The starting design is a 77-residue minibinder aimed at a two-domain glycosyltransferase from Gammaproteobacteria, of which the sequence shown may be one domain. Every structure here is predicted, and every verdict on binding is computed from those structures rather than measured.

Target: MSNRLSVVMIAKNAADLLPDCLGSVSWADEIIVLDSGSTDNTVELARRLGAQVYTHTDWRGYGIQRQRAQDYATGDWVLMIDTDERVTPELRQAILKVLDAPQRGAIYSIARRNYFLGRFMRHSGWYPDRVLRLYERAPLPL

Starting design: MSWAVVRIRVERIGNRYRVTVVADENGFVLPITARDASDAVFYIRIINYHMARLGLEGANRKELERLKRRILEDERR

The predicted pose of the binder on its target:
């Protein structure tokens, strides 16, 4: 299969959250956790749960940390999540469907409570909490 | 569904940023909440990369430069 998925996240002091978060994405081809300088068991736990863990403590903002984390990814597609998020079975199936027949250059955003899968939609409607989540890996230098 | 000229708008909401993708004058509005200015820049760069691959216009260069200046000012405070 040529459409490998890298799940990418940044983390700090997330040991309480990681079992559910990482368990929900255990089906991904690769899991990258960028540790921002945890003082709890985050790093050891993430590794034990199957993630590749890297550490960068020089905080320059969320975007810089996300780019650093993403630069370790080797998959064709990136799913960017936070440690307090979970991928439901329904969302997993939607993501797998996209990866099986991806649309070139497509960018997917996902609502917390709903699956919003598709390109930038023309239909009206405010989505109160949307995050750019699933996209083809982009070669962006910082 | 069709992809038209895409504009990216950035606005500050408290300590966060709303990055809005507007497909055209009558089109889709998709707000994406960024945690800080650097996060907004990250999303804008991803969006612009993929818009260019679709042959669509991306974010205003001036808006991106204004946002980068805000990042530097925030770091000095």
């Amino acid at each position: 299969m040529s459409n490998r998925l890298s799940v990418v996240m940044i983390a700090k002091n997330a040991a309480d959250l990681l079992p559910d978060c990482l368990g929900s994405v255990s089906w991904a081809d690769e899991i990258i956790v960028l540790d921002s300088g945890s003082t709890d068991n985050t790093v050891e736990l993430a590794r034990r749960l199957g993630a590749q863990v890297y550490t960068h403590t020089d905080w320059r903002g969320y975007g810089i940390q996300r780019q650093r984390a993403q630069d370790y990814a080797t998959g064709d597609w990136v799913l960017m999540i936070d440690t307090d998020e979970r991928v439901t079975p329904e969302l997993r199936q939607a993501i797998l469907k996209v990866l099986d027949a991806p649309q070139r250059g497509a960018i997917y955003s996902i609502a917390r409570r709903n699956y919003f899968l598709g390109r930038f939609m023309r239909h009206s409607g405010w989505y109160p909490d949307r995050v750019l989540r699933l996209y083809e890996r982009a070669p962006l230098p910082l | 569904m069709s992809w038209a000229v895409v504009r990216i708008r950035v606005e500050r909401i408290g300590n966060r940023y709303r990055v809005t993708v507007v497909a055209d004058e009558n089109g889709f509005v998709l707000p994406i909440t960024a945690r800080d200015a650097s996060d907004a820049v990250f999303y804008i760069r991803i969006i612009n990369y993929h818009m260019a691959r679709l042959g669509l216009e991306g974010a205003n260069r001036k808006e991106l430069e204004r946002l980068k200046r805000r990042i530097l000012e925030d770091e000095r405070r």

The binder's first helix lies across the target, setting Asp39 against target Arg66 and Phe42 among target Gly63, Arg66, Gln67, Gln70 and Met80. The preceding loop meets target Tyr62, while the third strand rests near target Phe120 and Trp126. This design is our first reference.

## Trial 1: Positions 28 and 42

Do F28L and F42M together weaken or strengthen the binder's grip?

Prediction: They weaken it. In the third strand, Phe28 lies against target Phe120, Met121 and Arg122, whereas leucine finds no steady partner. In the helix, Met42 keeps target Gly63 and Arg66 but loses Gln67, Gln70 and Met80, and the binder shifts. Losing either broad aromatic surface could be responsible.

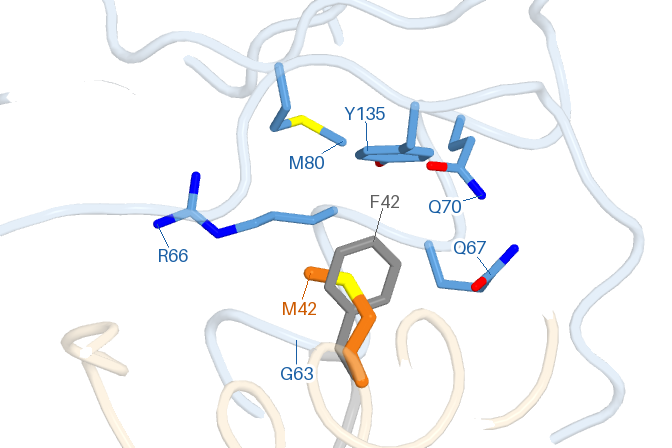
F42M beside target Gly63, Arg66, Gln67, Gln70 and Met80, with the old side chain gray, the new one orange and target residues blue. The close-ups each come from a single predicted structure, whose polar contacts are dashed; the text follows the consensus of the predictions, so the two can differ.

## Trial 2: Positions 27 and 39

Does pairing G27E with D39W compromise binding?

Prediction: Yes, severely. The variant has no reliable placement on the target. Gly27, in the third strand, only grazes target Arg122, but Asp39 touches target Tyr62 and forms a salt bridge with Arg66. Replacing that small acid with bulky, neutral tryptophan is a plausible cause, though G27E may contribute.

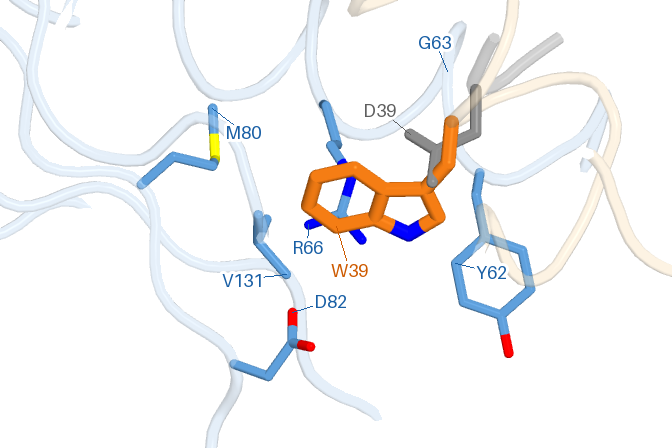
D39W laid onto the earlier pose, near target Tyr62, Arg66 and Asp82.

## Trial 3: Position 32

Is the I32L variant expected to keep, gain or lose binding?

Prediction: It is likely to keep it. Ile32, in the third strand, brushes target Arg130 and Leu132; leucine brushes Ser109, Val131 and Leu132. Such light contact apparently does little to distinguish the isomers.

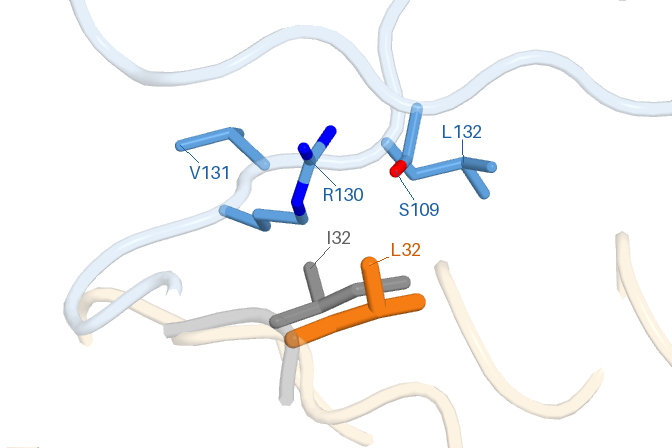
I32L near target Ser109, Arg130, Val131 and Leu132.

## Trial 4: Positions 38 and 43

How does the variant with S38T and Y43W compare with the reference in affinity?

Prediction: It outperforms the reference. Thr38 keeps serine's hydrogen bonds to the backbone of target Tyr62 and Gly63 and adds contact with Gly61. Further along the helix, Tyr43 hardly reaches target Arg66 and Leu132, whereas tryptophan's larger ring settles against Arg66, Met80 and Tyr135.

Either added surface could outweigh the hydrogen bond that binder Arg45 loses to target Pro141. Both changes enter the reference.

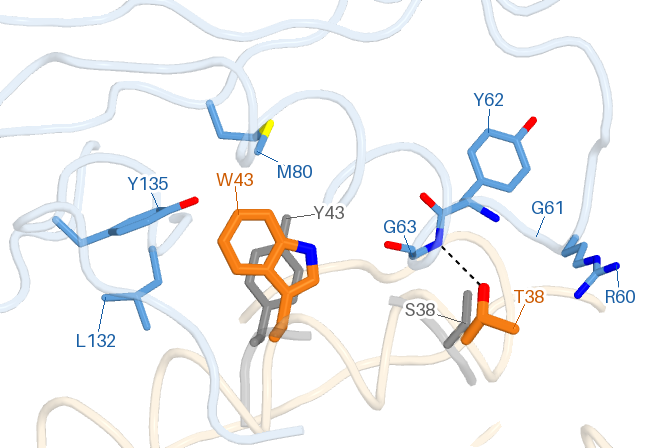
S38T and Y43W with target Gly61, Tyr62, Gly63, Met80 and Tyr135.

## Trial 5: Positions 30 and 35

Is combining L30R with R35K bad news for binding?

Prediction: No, neither good nor bad. Strand residue Leu30 now only skims target Ser109; in a shifted pose, arginine hydrogen-bonds to the backbone of target Asn114. In the loop, Lys35 keeps target Tyr62 but loses arginine's salt bridge to Asp82 and its proximity to the like-charged Arg66. These gains and losses may cancel.

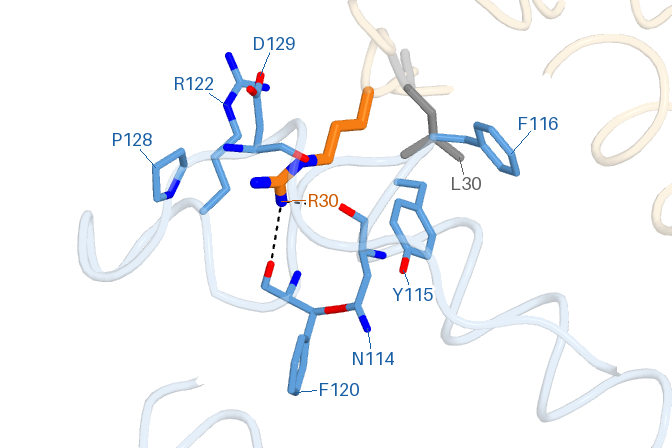
L30R near target Asn114, Tyr115 and Phe116, with the old binder laid onto the new pose.

## Trial 6: Positions 46 and 50

Should we expect I46V with H50L to boost binding?

Prediction: No, expect little change. In the helix, the smaller Val46 still reaches target Tyr135 and Leu140. His50 touches target Ile107 and Glu136, hydrogen-bonding to the latter's backbone; as the binder shifts, leucine trades these for Tyr135. Nonpolar contact may compensate for the lost bond.

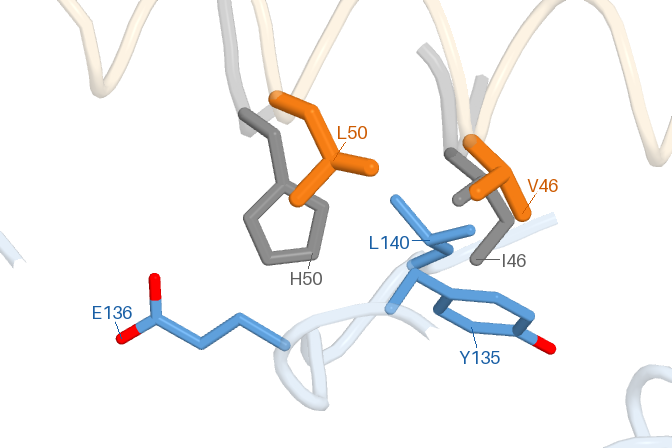
H50L and I46V near target Tyr135, Glu136 and Leu140, with the old binder laid onto the new pose.

## Trial 7: Position 50

Does H50L alone weaken or strengthen the grip?

Prediction: Neither; the grip is essentially unchanged. Leucine again gives up the hydrogen bond to target Glu136, this time resting against Gly105 and Ile107. That bond seems dispensable.

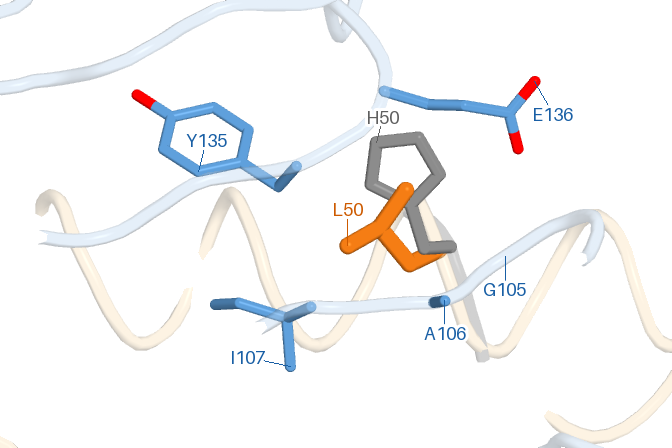
H50L beside target Gly105, Ile107 and Glu136.

## Trial 8: Positions 36 and 42

Do D36M and F42Q compromise binding?

Prediction: Yes, badly. No convincing complex emerges. Methionine cannot offer the polar side chain of loop residue Asp36, which hydrogen-bonds to the backbone of target Tyr62. Glutamine removes the Phe42 ring that spans target Gly63 to Gln70 and reaches Met80. Either loss might unseat the binder.

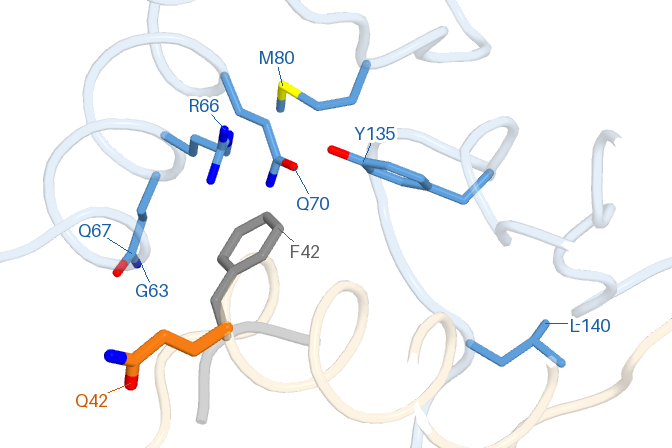
F42Q among target Gly63, Arg66, Gln67, Gln70 and Met80.

## Trial 9: Positions 35 and 46

Will the variant with R35K and I46V keep, gain or lose binding?

Prediction: It is likely to keep it. Here Lys35 preserves both the contact with target Tyr62 and the salt bridge to Asp82. Val46 holds target Tyr135 but releases Leu140, apparently at little cost.

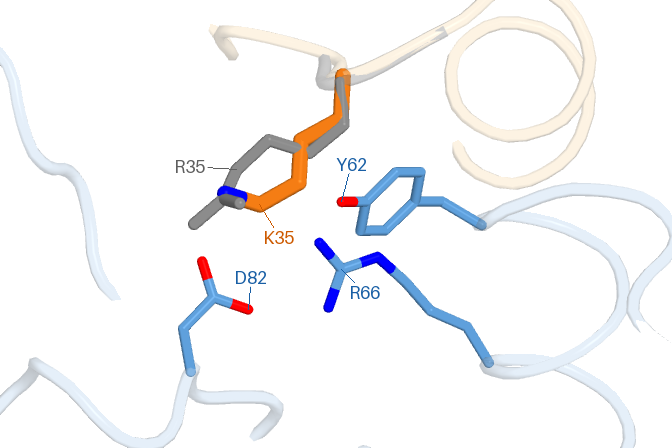
R35K with target Tyr62, Arg66 and Asp82.

## Trial 10: Positions 31 and 50

How does P31V with H50L compare with the reference in affinity?

Prediction: It outperforms the reference. Pro31, in the third strand, grazes target Arg130 and Val131; in a shifted pose, valine rests on target Pro128. Leu50 moves from histidine's partners to target Tyr135, and binder Leu30 gains target Leu132.

Since H50L alone makes little difference, P31V probably matters, possibly in concert with it. Valine suits a strand and restores the backbone NH that proline lacks. Both changes carry forward.

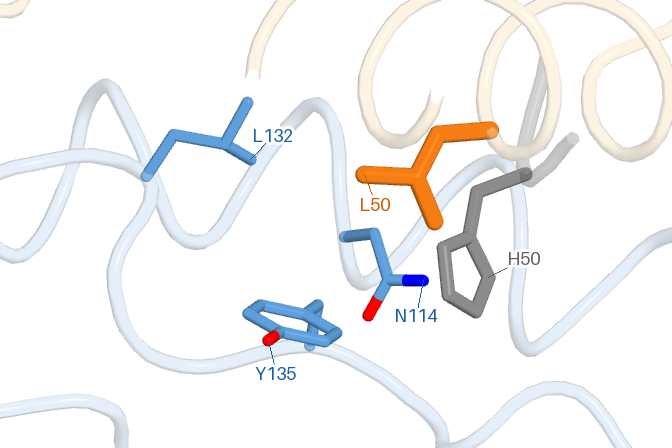
H50L near target Asn114, Leu132 and Tyr135, with the old binder laid onto the new pose.

## Trial 11: Position 58

Is G58I bad news for binding?

Prediction: No, it's good news. Neither glycine nor isoleucine at this loop position touches the target steadily, so contacts do not explain the gain. Isoleucine might stiffen the binder, but that is conjecture. G58I joins the reference.

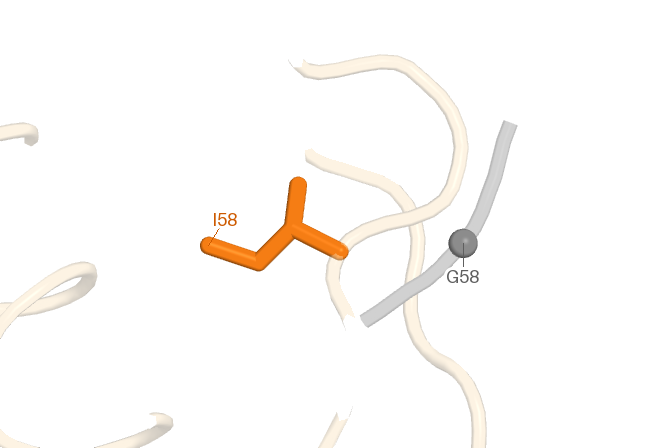
G58I, with no target residue close enough to be drawn.

## Trial 12: Positions 39 and 42

Should we expect D39Y with F42S to boost binding?

Prediction: No, expect a steep decline. The binder finds no dependable position. Tyrosine removes the charge that pairs with target Arg66, and serine is far too small to cover phenylalanine's patch, which includes that same arginine. We cannot apportion the damage between them.

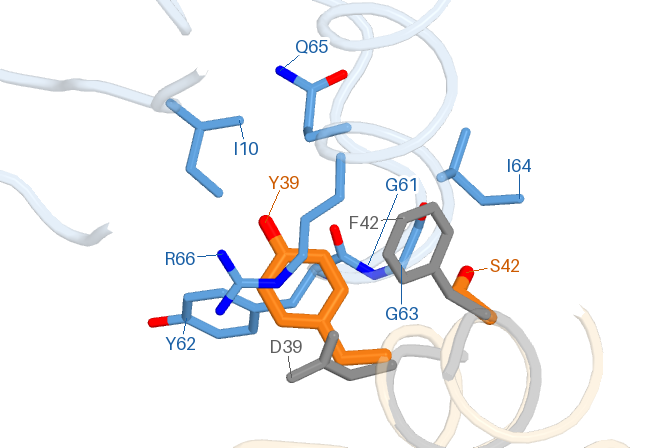
F42S and D39Y laid onto the earlier pose, near target Tyr62, Gly63 and Arg66.

## Trial 13: Positions 33 and 40

Do T33I and A40V weaken or strengthen the grip?

Prediction: They strengthen it. Strand residue Thr33 scarcely meets target Asp129 and Arg133, whereas isoleucine lies against Trp126 and Tyr127, aromatic partners suited to a nonpolar side chain. Helix position 40 has no steady target contact before or after.

The binder shifts, with its Val31 forming backbone hydrogen bonds to target Arg130 and Leu132 and its Arg45 bonding to target Gln67. Ile33 is the more visible contributor, but Val40 could act indirectly. Both enter the reference.

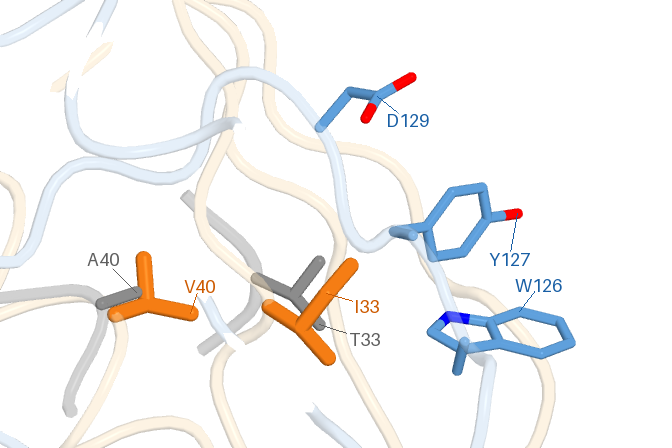
T33I and A40V, with target Trp126, Tyr127 and Asp129.

## Trial 14: Positions 30 and 42

Does L30R with F42E compromise binding?

Prediction: Yes, heavily. No trustworthy pose remains. Both changes put charge in place of nonpolar contact: Leu30 on target Leu132, and Phe42 on its patch around target Arg66. The earlier tolerance of L30R casts suspicion on F42E, although Leu30 has since acquired a new partner.

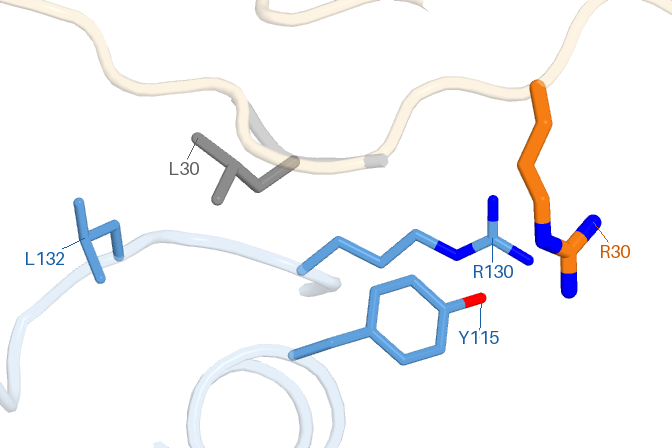
L30R laid onto the earlier pose, near target Tyr115, Arg130 and Leu132.

## Trial 15: Position 54

Is L54A expected to keep, gain or lose binding?

Prediction: It is likely to keep it. Alanine loses this helix position's contact with target Ile107. The binder shifts, giving up the backbone bonds of Val31 while its Trp43 gains target Arg133. Neither the leucine nor that strand pairing appears essential.

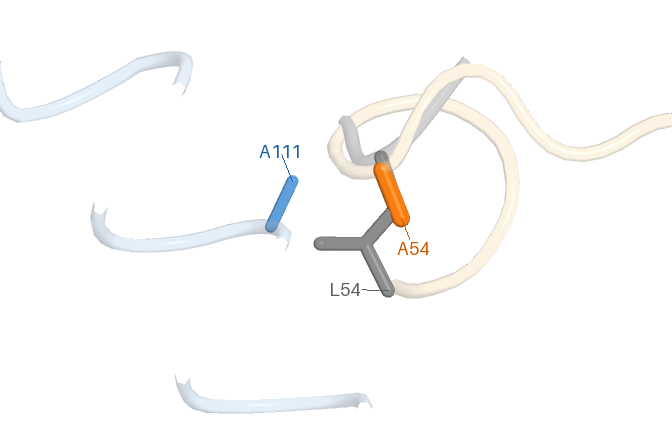
L54A near target Ala111, with the old binder laid onto the new pose.

## Trial 16: Positions 28 and 35

How does F28Y with R35Q compare with the reference in affinity?

Prediction: It matches the reference closely. Tyr28 keeps phenylalanine's current contact with target Arg130 and adds a hydrogen bond through its backbone. Gln35 still touches target Tyr62 but loses arginine's hydrogen bond to it and the salt bridge to Asp82. Removing a positive charge near target Arg66 may offset this.

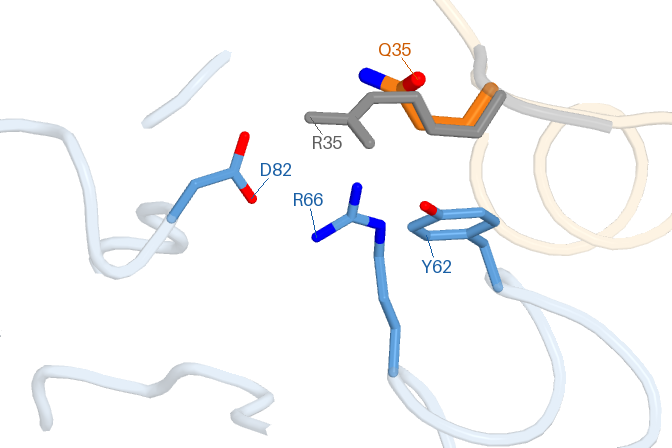
R35Q with target Tyr62, Arg66 and Asp82.

## Trial 17: Position 51

Is M51Y bad news for binding?

Prediction: Yes, it's bad news. Helix residue Met51 has no steady target partner. Tyrosine reaches target Ile107, but the neighboring binder Leu50 loses target Leu132. That contact also disappears harmlessly in trial 16, so contacts alone do not explain the decline; the rigid ring may simply fit poorly.

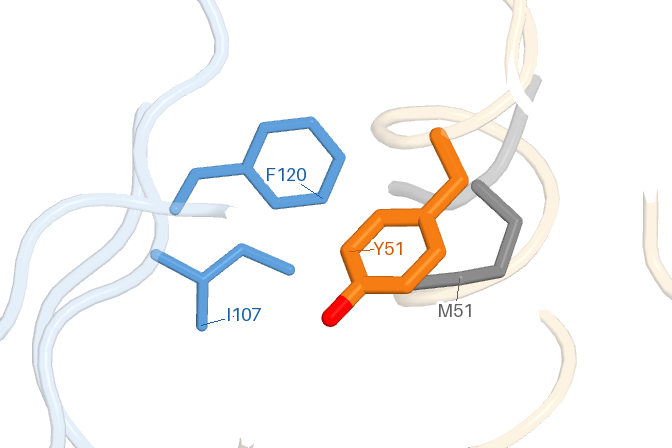
M51Y near target Ile107 and Phe120.

## Trial 18: Position 35

Should we expect R35E to boost binding?

Prediction: No, expect little change. Glutamate still touches target Tyr62 but loses the hydrogen bond, and now faces target Asp82 with a like charge instead of a salt bridge. With target Arg66 also nearby, either charge may meet both attraction and repulsion.

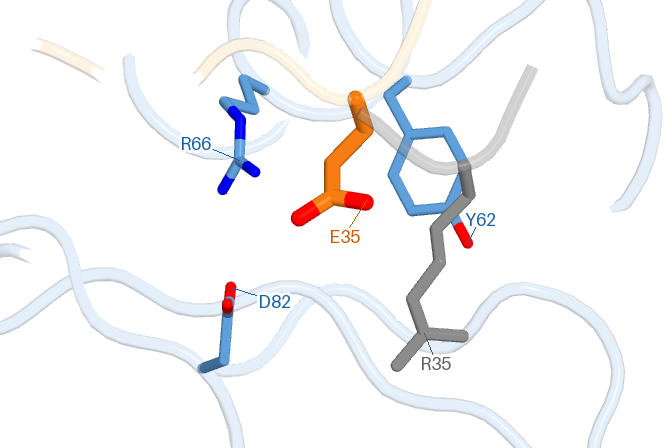
R35E with target Tyr62, Arg66 and Asp82.

## What the target wants

The best design is the reference from trial 13, carrying P31V, T33I, S38T, A40V, Y43W, H50L and G58I. It has a confidently modelled interface and is predicted to bind far better than the start.

Final design: MSWAVVRIRVERIGNRYRVTVVADENGFVLVIIARDATDVVFWIRIINYLMARLGLEIANRKELERLKRRILEDERR

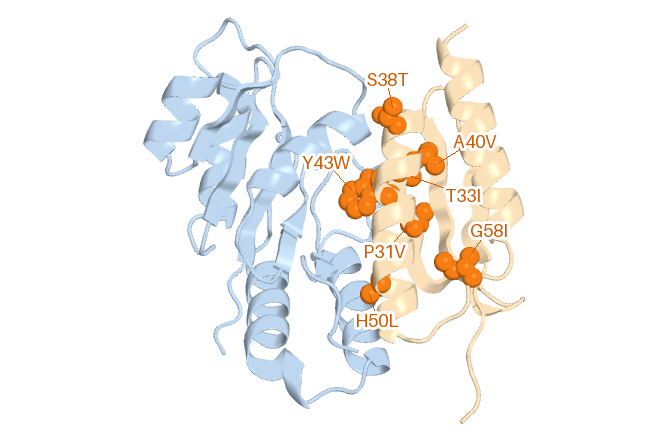
The whole final complex, with the target pale blue, the binder pale orange and side chains that differ from the start as orange spheres.

The predictions favor a binder anchored around target Tyr62, Gly63 and Arg66. That means small hydrogen-bonding side chains at binder positions 36 and 38, aspartate at 39 to pair with Arg66, and broad aromatic rings at 42 and 43 reaching target Met80. They also favor a nonpolar third strand, with valine at 31 along target Arg130 to Leu132 and isoleucine at 33 against Trp126 and Tyr127. Val40 and Ile58 accompany predicted gains without steady target contact.

There is latitude elsewhere. Binder position 35 accepts positive, neutral and negative side chains, all touching target Tyr62, while 32, 46, 50 and 54 tolerate the nonpolar replacements tried.

The predictions argue against tyrosine at 51, bulky aromatics in place of Asp39, and giving up the Phe42 ring. Every variant altering 39 or 42 fares worse, although each carries a second change that may share the blame.